The target is an acyl-CoA thioester hydrolase, or possibly one domain of it: MEAKPCSASLAIKTTHVLPPDTNPYNTLFGGKLMAHLDDIAGIAAVKHANNPVVTASTDSVDFLAPVRVGQYISIEAFVTWTHNTSMEVFIRAITEDIKTGDRKACTTAFMTFVAIDENGKPISVPPVYPENEDEKMLHESAPLRANRREERRLNSKKLAETFGTTYRTEK

The starting binder is a 114-residue nanobody: QVQLVETGGGLVQPGGSLRLSCTASGFDSKIKFMTWYRQAPGKQRELVAVIESSDNFPNYTDSVRGRFTISRDNTKNMVYLQMNSLKPEDTAVYYCNVGSNLSWGQGTQVTVSS

Backbone model:
């Protein structure tokens, strides 16, 4: 399967933050921002895989600055690393103030997607390769993130077993 | 269950236009994006275009950018692919899909021939 550059999966969306999407403090609802991140990352994954994908995990989301009403938010995502059927996607969000043009990095995130076939089974994806130093840094550090991701997943399974399926409100 | 029906294919001369339609039934609010794929004989399926379900934000593969336009009608659960400046290499069966839906439709044949 022929390898693809990180740039082949690049997905970018710019949107205007409007009052219906904000809380009483005039900042974007965290849930709305998370939805934008997941959507753009999913598009990046589909562009790389040429197949439908499912979200396997939201590995990290770091909110670095608030997103306020009246700002533009630009979200970009690309595949940084692959392993068999899995794709790691890096996402970042940047705000721009309409009146001043001031920009702030407001979010970074990593998410993992799995490509699936017609039967819903995982299917291999093309390898990915970096084309510049920033992409190379993300690509080369990805195995460490993958190891932490696997350890977290195992711990999450243990937590799920510990708490079971009996609701805390069921005495 | 999501069911997909593609229509609008046909035979067209190079430089011509076609508009494909996809009707999705059984569609629910969990669908994140809608896609068009194509498959030429003897080739693997490839992505053509994708559009977000919530914001109607489109993305395209490089070979069709500027020539094809994906759009959707939120009220009718329909997605469209307007194909302009068609080339012989656009000849394929075109399929739509919604998110990670496991079922595919029959597709619609597009043939560009001089």
């Amino acid at each position: 399967m022929e390898a693809k550059p990180c740039s082949a999966s690049l997905a970018i969306k710019t949107t205007h933050v409007l009052p219906p999407d904000t809380n009483p403090y005039n900042t974007l609802f965290g849930g709305k921002l998370m939805a934008h991140l997941d959507d753009i990352a999913g598009i990046a994954a589909v562009k790389h895989a040429n197949n439908p994908v499912v979200t396997a995990s939201t590995d990290s989301v770091d909110f670095l600055a608030p997103v306020r009403v009246g700002q533009y938010i630009s979200i970009e995502a690309f595949v940084t690393w692959t392993h068999n059927t899995s794709m790691e996607v890096f996402i970042r969000a940047i705000t721009e103030d309409i009146k001043t043009g001031d920009r702030k990095a407001c979010t970074t995130a990593f998410m993992t997607f799995v490509a699936i076939d017609e039967n819903g089974k995982p299917i291999s994806v093309p390898p990915v390769y970096p084309e510049n130093e920033d992409e190379k840094m993300l690509h080369e550090s990805a195995p460490l993130r993958a190891n932490r991701r696997e350890e977290r997943r195992l711990n999450s399974k243990k937590l799920a077993e510990t708490f079971g399926t009996t609701y805390r409100t069921e005495k | 269950q999501v069911q997909l029906v593609e229509t609008g294919g046909g035979l067209v001369q190079p430089g011509g236009s076609l508009r494909l339609s996809c009707t999705a039934s059984g569609f629910d609010s969990k669908i994140k994006f809608m896609t068009w794929y194509r498959q030429a004989p003897g080739k693997q399926r490839e992505l053509v275009a994708v559009i977000e379900s919530s914001d109607n934000f489109p993305n395209y593969t490089d070979s069709v950018r500027g020539r094809f336009t994906i759009s959707r009608d939120n009220t009718k659960n329909m997605v469209y692919l307007q194909m302009n400046s068609l080339k012989p290499e656009d000849t394929a069966v075109y399929y739509c899909n919604v998110g990670s839906n496991l079922s595919w439709g029959q597709g619609t044949q597009v043939t560009v021939s001089s």

All structures here are computed, so every effect on binding is a prediction rather than a measurement. Residues are numbered sequentially along each chain, not by an antibody scheme. The starting design finds no reliable way to sit on the target. Each step modifies the incumbent, the best design so far.

Would S100T improve on the starting design? No, it is a predicted setback. The substitution adds a methyl group to Ser100 in the binder's CDR3 loop. Neither version docks convincingly, so contacts cannot explain the difference.

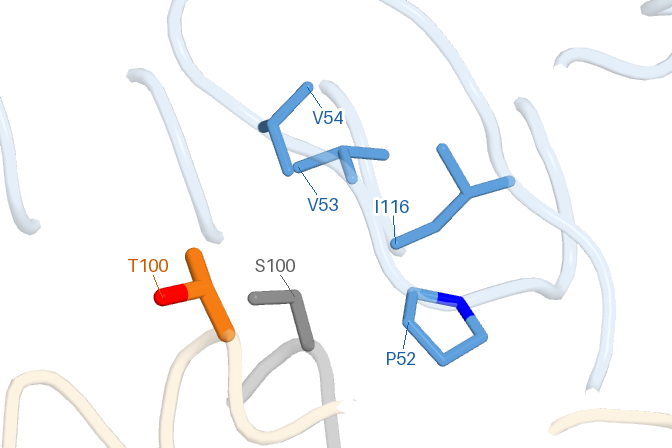
S100T near target Pro52, Val53, Val54 and Ile116, with the old side chain gray, the new one orange and target residues blue. Each close-up shows one of several predicted models, with close polar atoms joined by dashes; only those that persist from model to model count as bonds in the text.

Do N101P and S103D, both in CDR3, affect binding? They seem to: predicted binding improves, and a definite pose emerges. The binder's Pro101 rests against target Pro52 and Ile116, while its Asp103 makes no lasting contact. Proline may suit that nonpolar patch and stiffen the loop, though the two substitutions are not tested apart. Both carry forward.

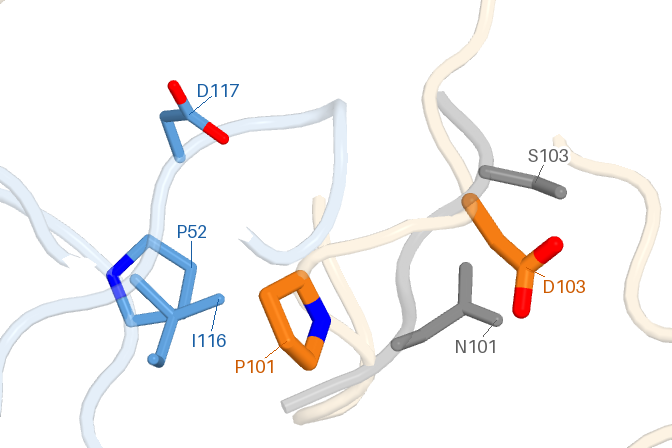
N101P and S103D with target Pro52, Ile116 and Asp117.

Does the L102S variant gain or lose affinity? It is predicted to lose affinity. In the incumbent, CDR3's Leu102 lies against a target loop at Asn119 and Gly120. With serine the pose becomes uncertain, perhaps because the small side chain covers too little of that loop.

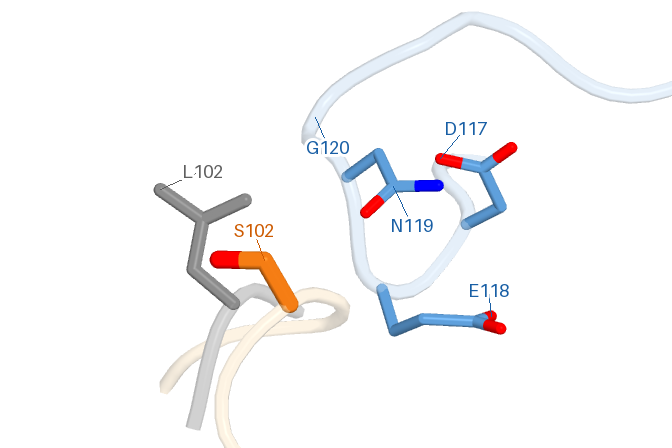
L102S, overlaid on the earlier pose, beside target Glu118, Asn119 and Gly120.

Would swapping in F33T give a better binder? No, the prediction is a large setback. Phe33 in CDR1 leans on Asp39 and Ile43 of a target helix, and the threonine variant has no dependable pose. A short, partly polar side chain probably cannot replace the ring's nonpolar contact.

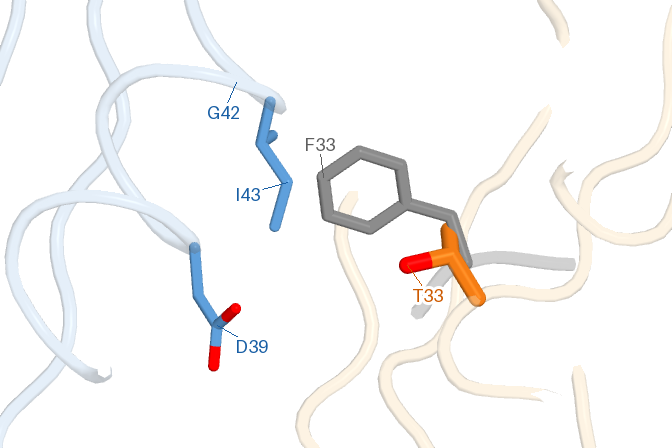
F33T with target Asp39, Gly42 and Ile43.

Does combining K32Y, F33I, F57L and N59R change binding? It seems to: modelled binding weakens sharply. In the incumbent's CDR1, Lys32 forms salt bridges with target Asp38 and Asp39, and Phe33 touches the same helix. In its CDR2, Phe57 meets target Ile12 and Lys13, and Asn59 meets target Ile43. The variant no longer docks clearly. Tyrosine cannot replace lysine's charge, but any of the four substitutions could contribute.

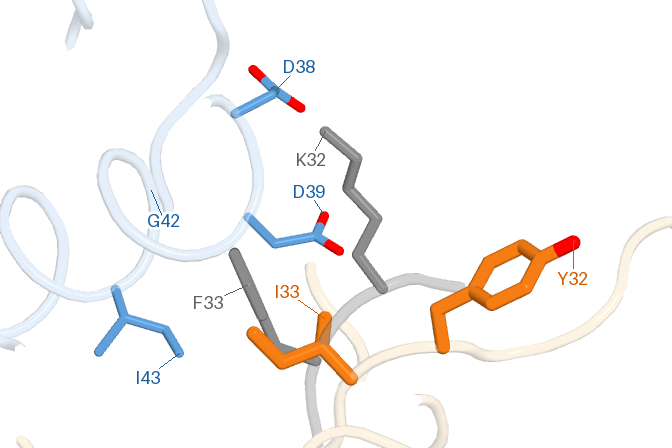
K32Y and F33I, overlaid on the earlier pose, near target Asp38, Asp39 and Ile43.

Is affinity gained or lost with K32H, F33I, E52Y and D55W? Much is lost, according to the prediction. Besides altering the same two CDR1 residues, this step removes Glu52 and Asp55 from CDR2, both salt-bridged to target Lys13. It also ends the binder Glu52's unfavorable closeness to target Asp39, yet no credible pose remains. Giving up so many charge pairs at once is a plausible cause.

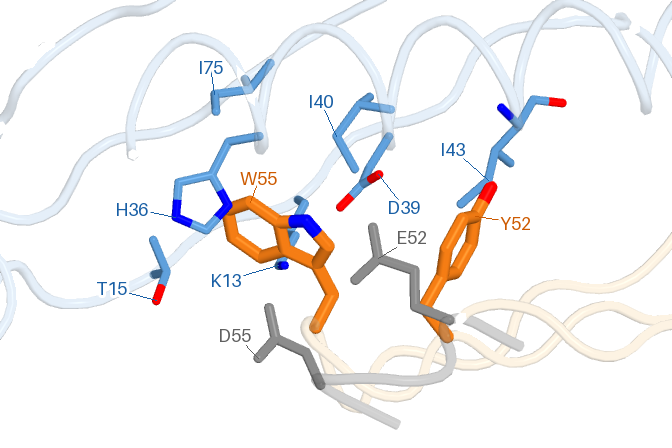
E52Y and D55W, overlaid on the earlier pose, near target Lys13, His36 and Asp39.

Would the N59Y variant be an upgrade on the incumbent? No, it is computed to be a setback. The binder's Asn59 fits against target Ile43, whereas tyrosine leaves the placement unresolved. The larger ring may be hard to accommodate beside the helix.

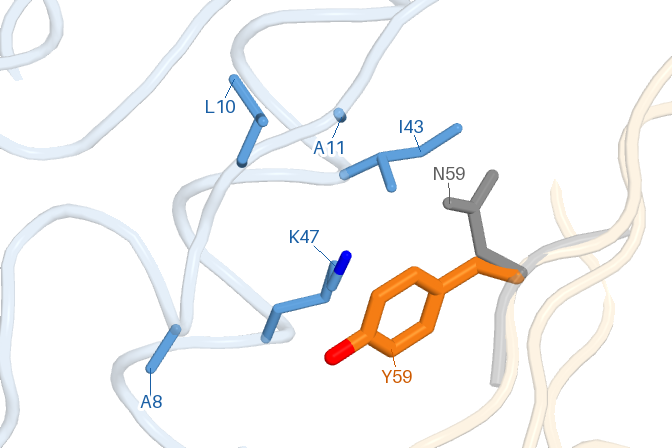
N59Y, overlaid on the earlier pose, near target Leu10, Ile43 and Lys47.

Do N97M and P101K make a difference in CDR3? Apparently so: predicted binding weakens, and the pose is no longer clear. The binder's Asn97 only grazes target Pro52, while its Pro101 sits against both Pro52 and Ile116. A flexible, charged lysine looks a poor match for that nonpolar patch, although the methionine may also matter.

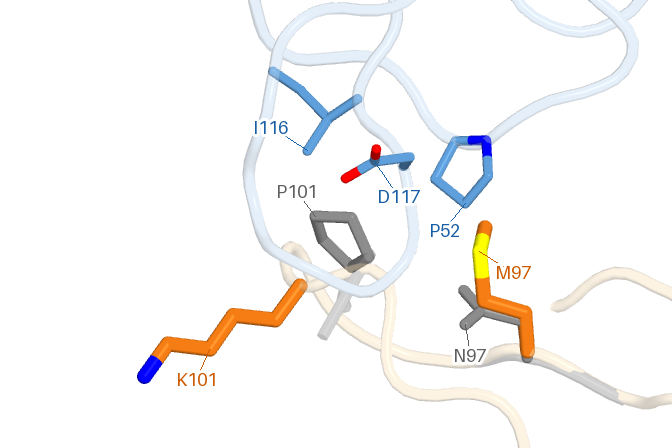
P101K and N97M, overlaid on the earlier pose, near target Pro52 and Ile116.

Does L102Q raise or lower affinity? It lowers the predicted affinity. The binder's Leu102 covers target Asn119 and Gly120, and with glutamine the docking is again uncertain. Glutamine is no smaller than leucine, which suggests that nonpolar character matters here as well as size.

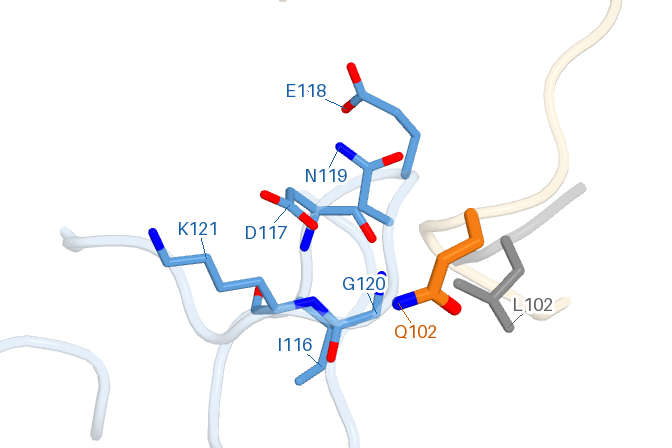
L102Q, overlaid on the earlier pose, beside target Glu118, Asn119 and Gly120.

Would a variant with F33L, E52A, S53N and L102S do better than the incumbent? Yes, it is a predicted improvement, and all four carry forward. The binder's Leu33 lies on target Gly42 and Ile43, where phenylalanine touched Asp39 and Ile43. Its Ala52 gives up the salt bridge to target Lys13 but fits against target Asp39 without glutamate's repelling charge. That target aspartate gains a hydrogen bond from the binder's Ser54 and loses its salt bridge with the binder's Lys32.

The binder's position 53 makes no stable contact before or after, and its Ser102 merely brushes target Glu118 and Gly120. Since L102S alone fared worse, the other substitutions probably compensate for it. Relief of charge repulsion is a reasonable explanation, but it is not isolated.

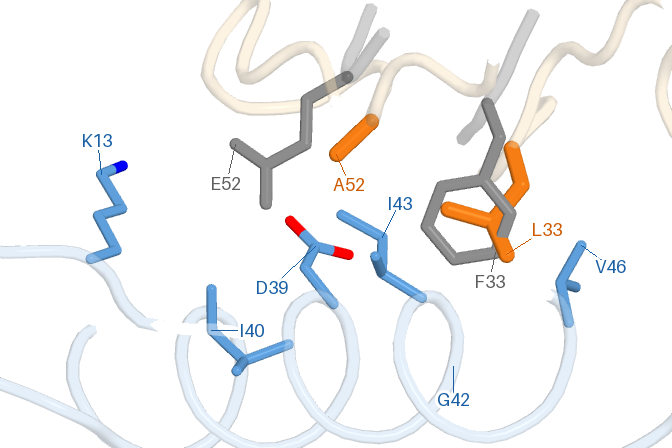
F33L and E52A with target Lys13, Asp39, Gly42 and Ile43.

Do T35L and D55L alter how the binder holds the target? They seem to: computed binding weakens, with no settled pose. Thr35 in CDR1 only skims target Val46, but Asp55 in CDR2 forms a salt bridge with target Lys13 and a hydrogen bond with target His36. Leucine can make neither bond, so D55L is the likelier culprit.

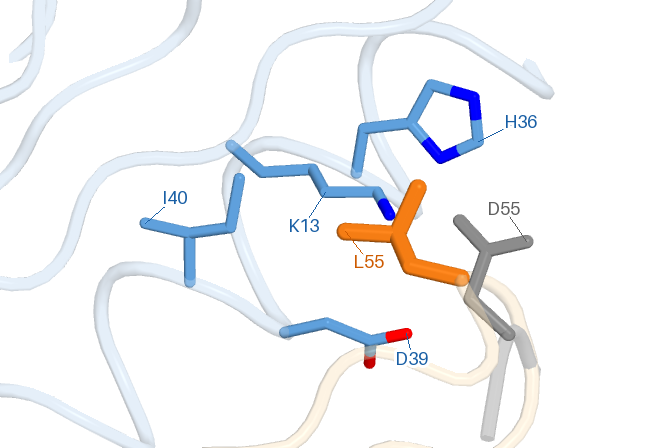
D55L with target Lys13, His36 and Asp39.

Does the binder gain or lose affinity with M34S in CDR1 and N56G in CDR2? It is predicted to gain, and both are kept. Neither position touches the target consistently, before or after. Nearby, the binder's Asp55 stops packing against target Lys13, though their salt bridge remains, and approaches the like-charged target Asp39. Its Phe57 also loses touch with target Ile12. These contacts do not explain the gain, which might come from altered loop shape.

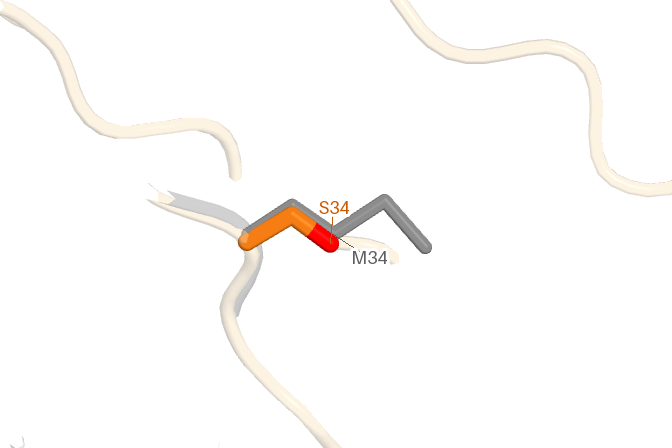
M34S, with no target residue near enough to be drawn.

Would adopting D28S, L33Y, F57T and S102G improve the design? No, it is a major predicted setback. The binder's position 28, in CDR1, stays clear of the target. Its Tyr33 keeps leucine's contacts, adds target Asp39 and hydrogen-bonds to the backbone of target Asp38, while a backbone hydrogen bond appears between binder Arg45 and target Asn50. However, the binder's Thr57 retains only target Lys13, where phenylalanine also covered Ile40 and Ile43. Its Gly102 grazes only target Glu118, where serine also reached Ile116. The lost nonpolar packing may outweigh the new bonds.

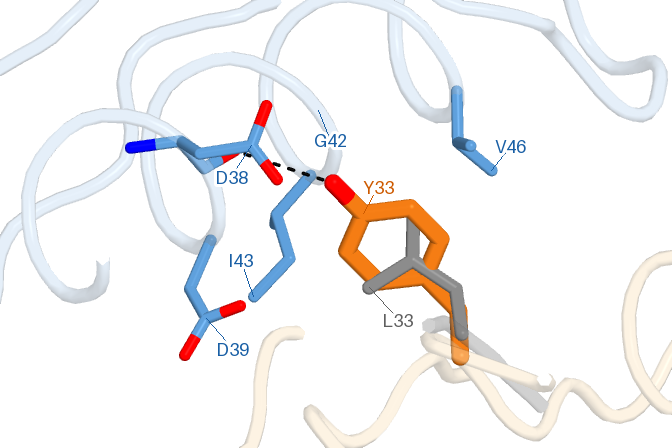
L33Y with target Asp38, Asp39, Gly42 and Ile43.

Does S102T affect binding? It seems to: modelled binding improves, and the threonine stays. The binder's Ser102 hardly reaches target Ile116 and Glu118, whereas Thr102 settles against target Glu118 and Asn119. The binder's Phe57 also regains target Ile12. The added methyl group probably supplies some nonpolar bulk, consistent with leucine's earlier advantage over serine and glutamine.

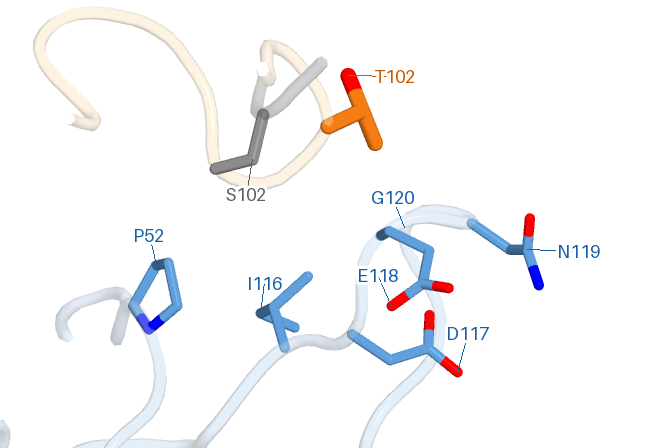
S102T with target Ile116, Glu118 and Asn119.

Is affinity higher or lower with F57T and N97K? It is predicted to be far lower. The binder's Phe57 spans target Ile12, Lys13, Ile40 and Ile43, and threonine keeps only Lys13. Its Lys97 just grazes target Pro52, as asparagine did, while its Thr102 loses contact with target Glu118 and Asn119. Uncovering three isoleucines is probably costly, though N97K may share the blame.

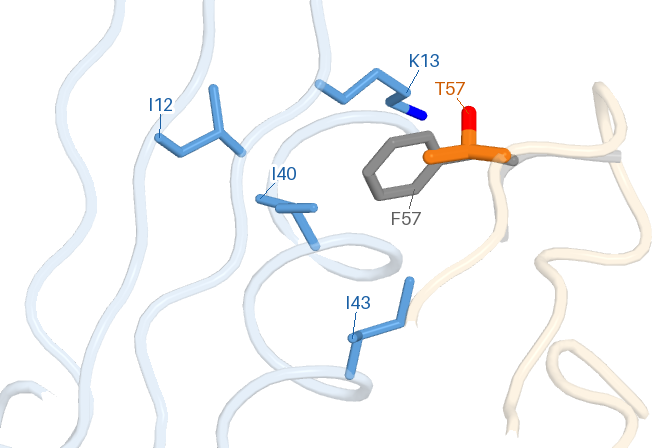
F57T with target Ile12, Lys13, Ile40 and Ile43.

Would the D55Y variant outdo the incumbent? No, it is an expected setback. The binder's Tyr55 rests on target His36 and avoids aspartate's repulsion with target Asp39, and its framework Tyr37 gains contact with target Pro52. But the salt bridge to target Lys13 disappears. This single substitution suggests that the charge pair is worth more than those gains, in line with the variants carrying leucine or tryptophan here.

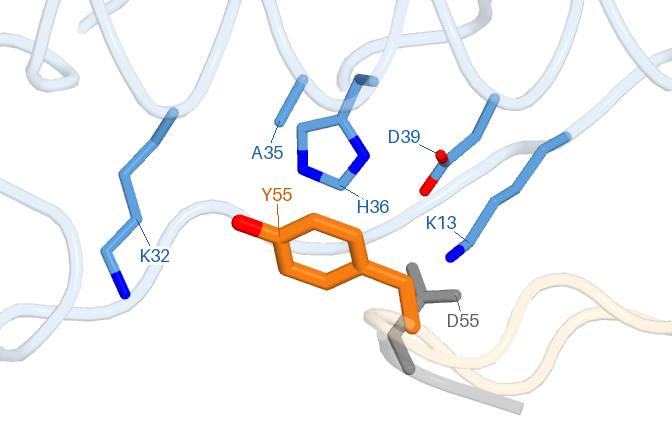
D55Y with target Lys13, His36 and Asp39.

The best design overall carries F33L, M34S, E52A, S53N, N56G, N101P, L102T and S103D relative to the start. It is predicted to bind far better, with moderate confidence in the modelled interface: QVQLVETGGGLVQPGGSLRLSCTASGFDSKIKLSTWYRQAPGKQRELVAVIANSDGFPNYTDSVRGRFTISRDNTKNMVYLQMNSLKPEDTAVYYCNVGSPTDWGQGTQVTVSS

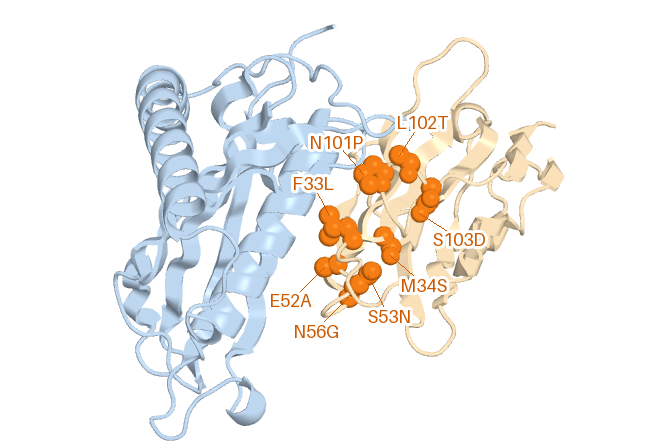
The whole final complex, with the target pale blue, the binder pale orange and side chains that differ from the start as orange spheres.

What does this target want from a binder? The predictions favor nonpolar cover around target Ile43, supplied by the binder's Leu33, Val50 and especially the broad ring of Phe57. At the charged edge, they favor the binder's Lys32 paired with target Asp38, its Asp55 paired with target Lys13, and its small, neutral Ala52 and Ser54 beside target Asp39. The binder's Asn59 hydrogen-bonds to target Lys47, while its framework Tyr37, Arg45 and Leu47 engage the target's Asn50–Asn51 loop. On the target's Pro52 and Ile116–Asn119 patch, the favored binder residues are Pro101 and a side chain with some nonpolar bulk at 102, such as threonine, supported by Trp104.

Single substitutions argue against threonine at binder positions 33 and 100, tyrosine at 55 and 59, and serine or glutamine at 102. Grouped substitutions suggest, less firmly, that the binder should avoid shrinking Phe57, removing the charge of Lys32 or putting lysine in place of Pro101.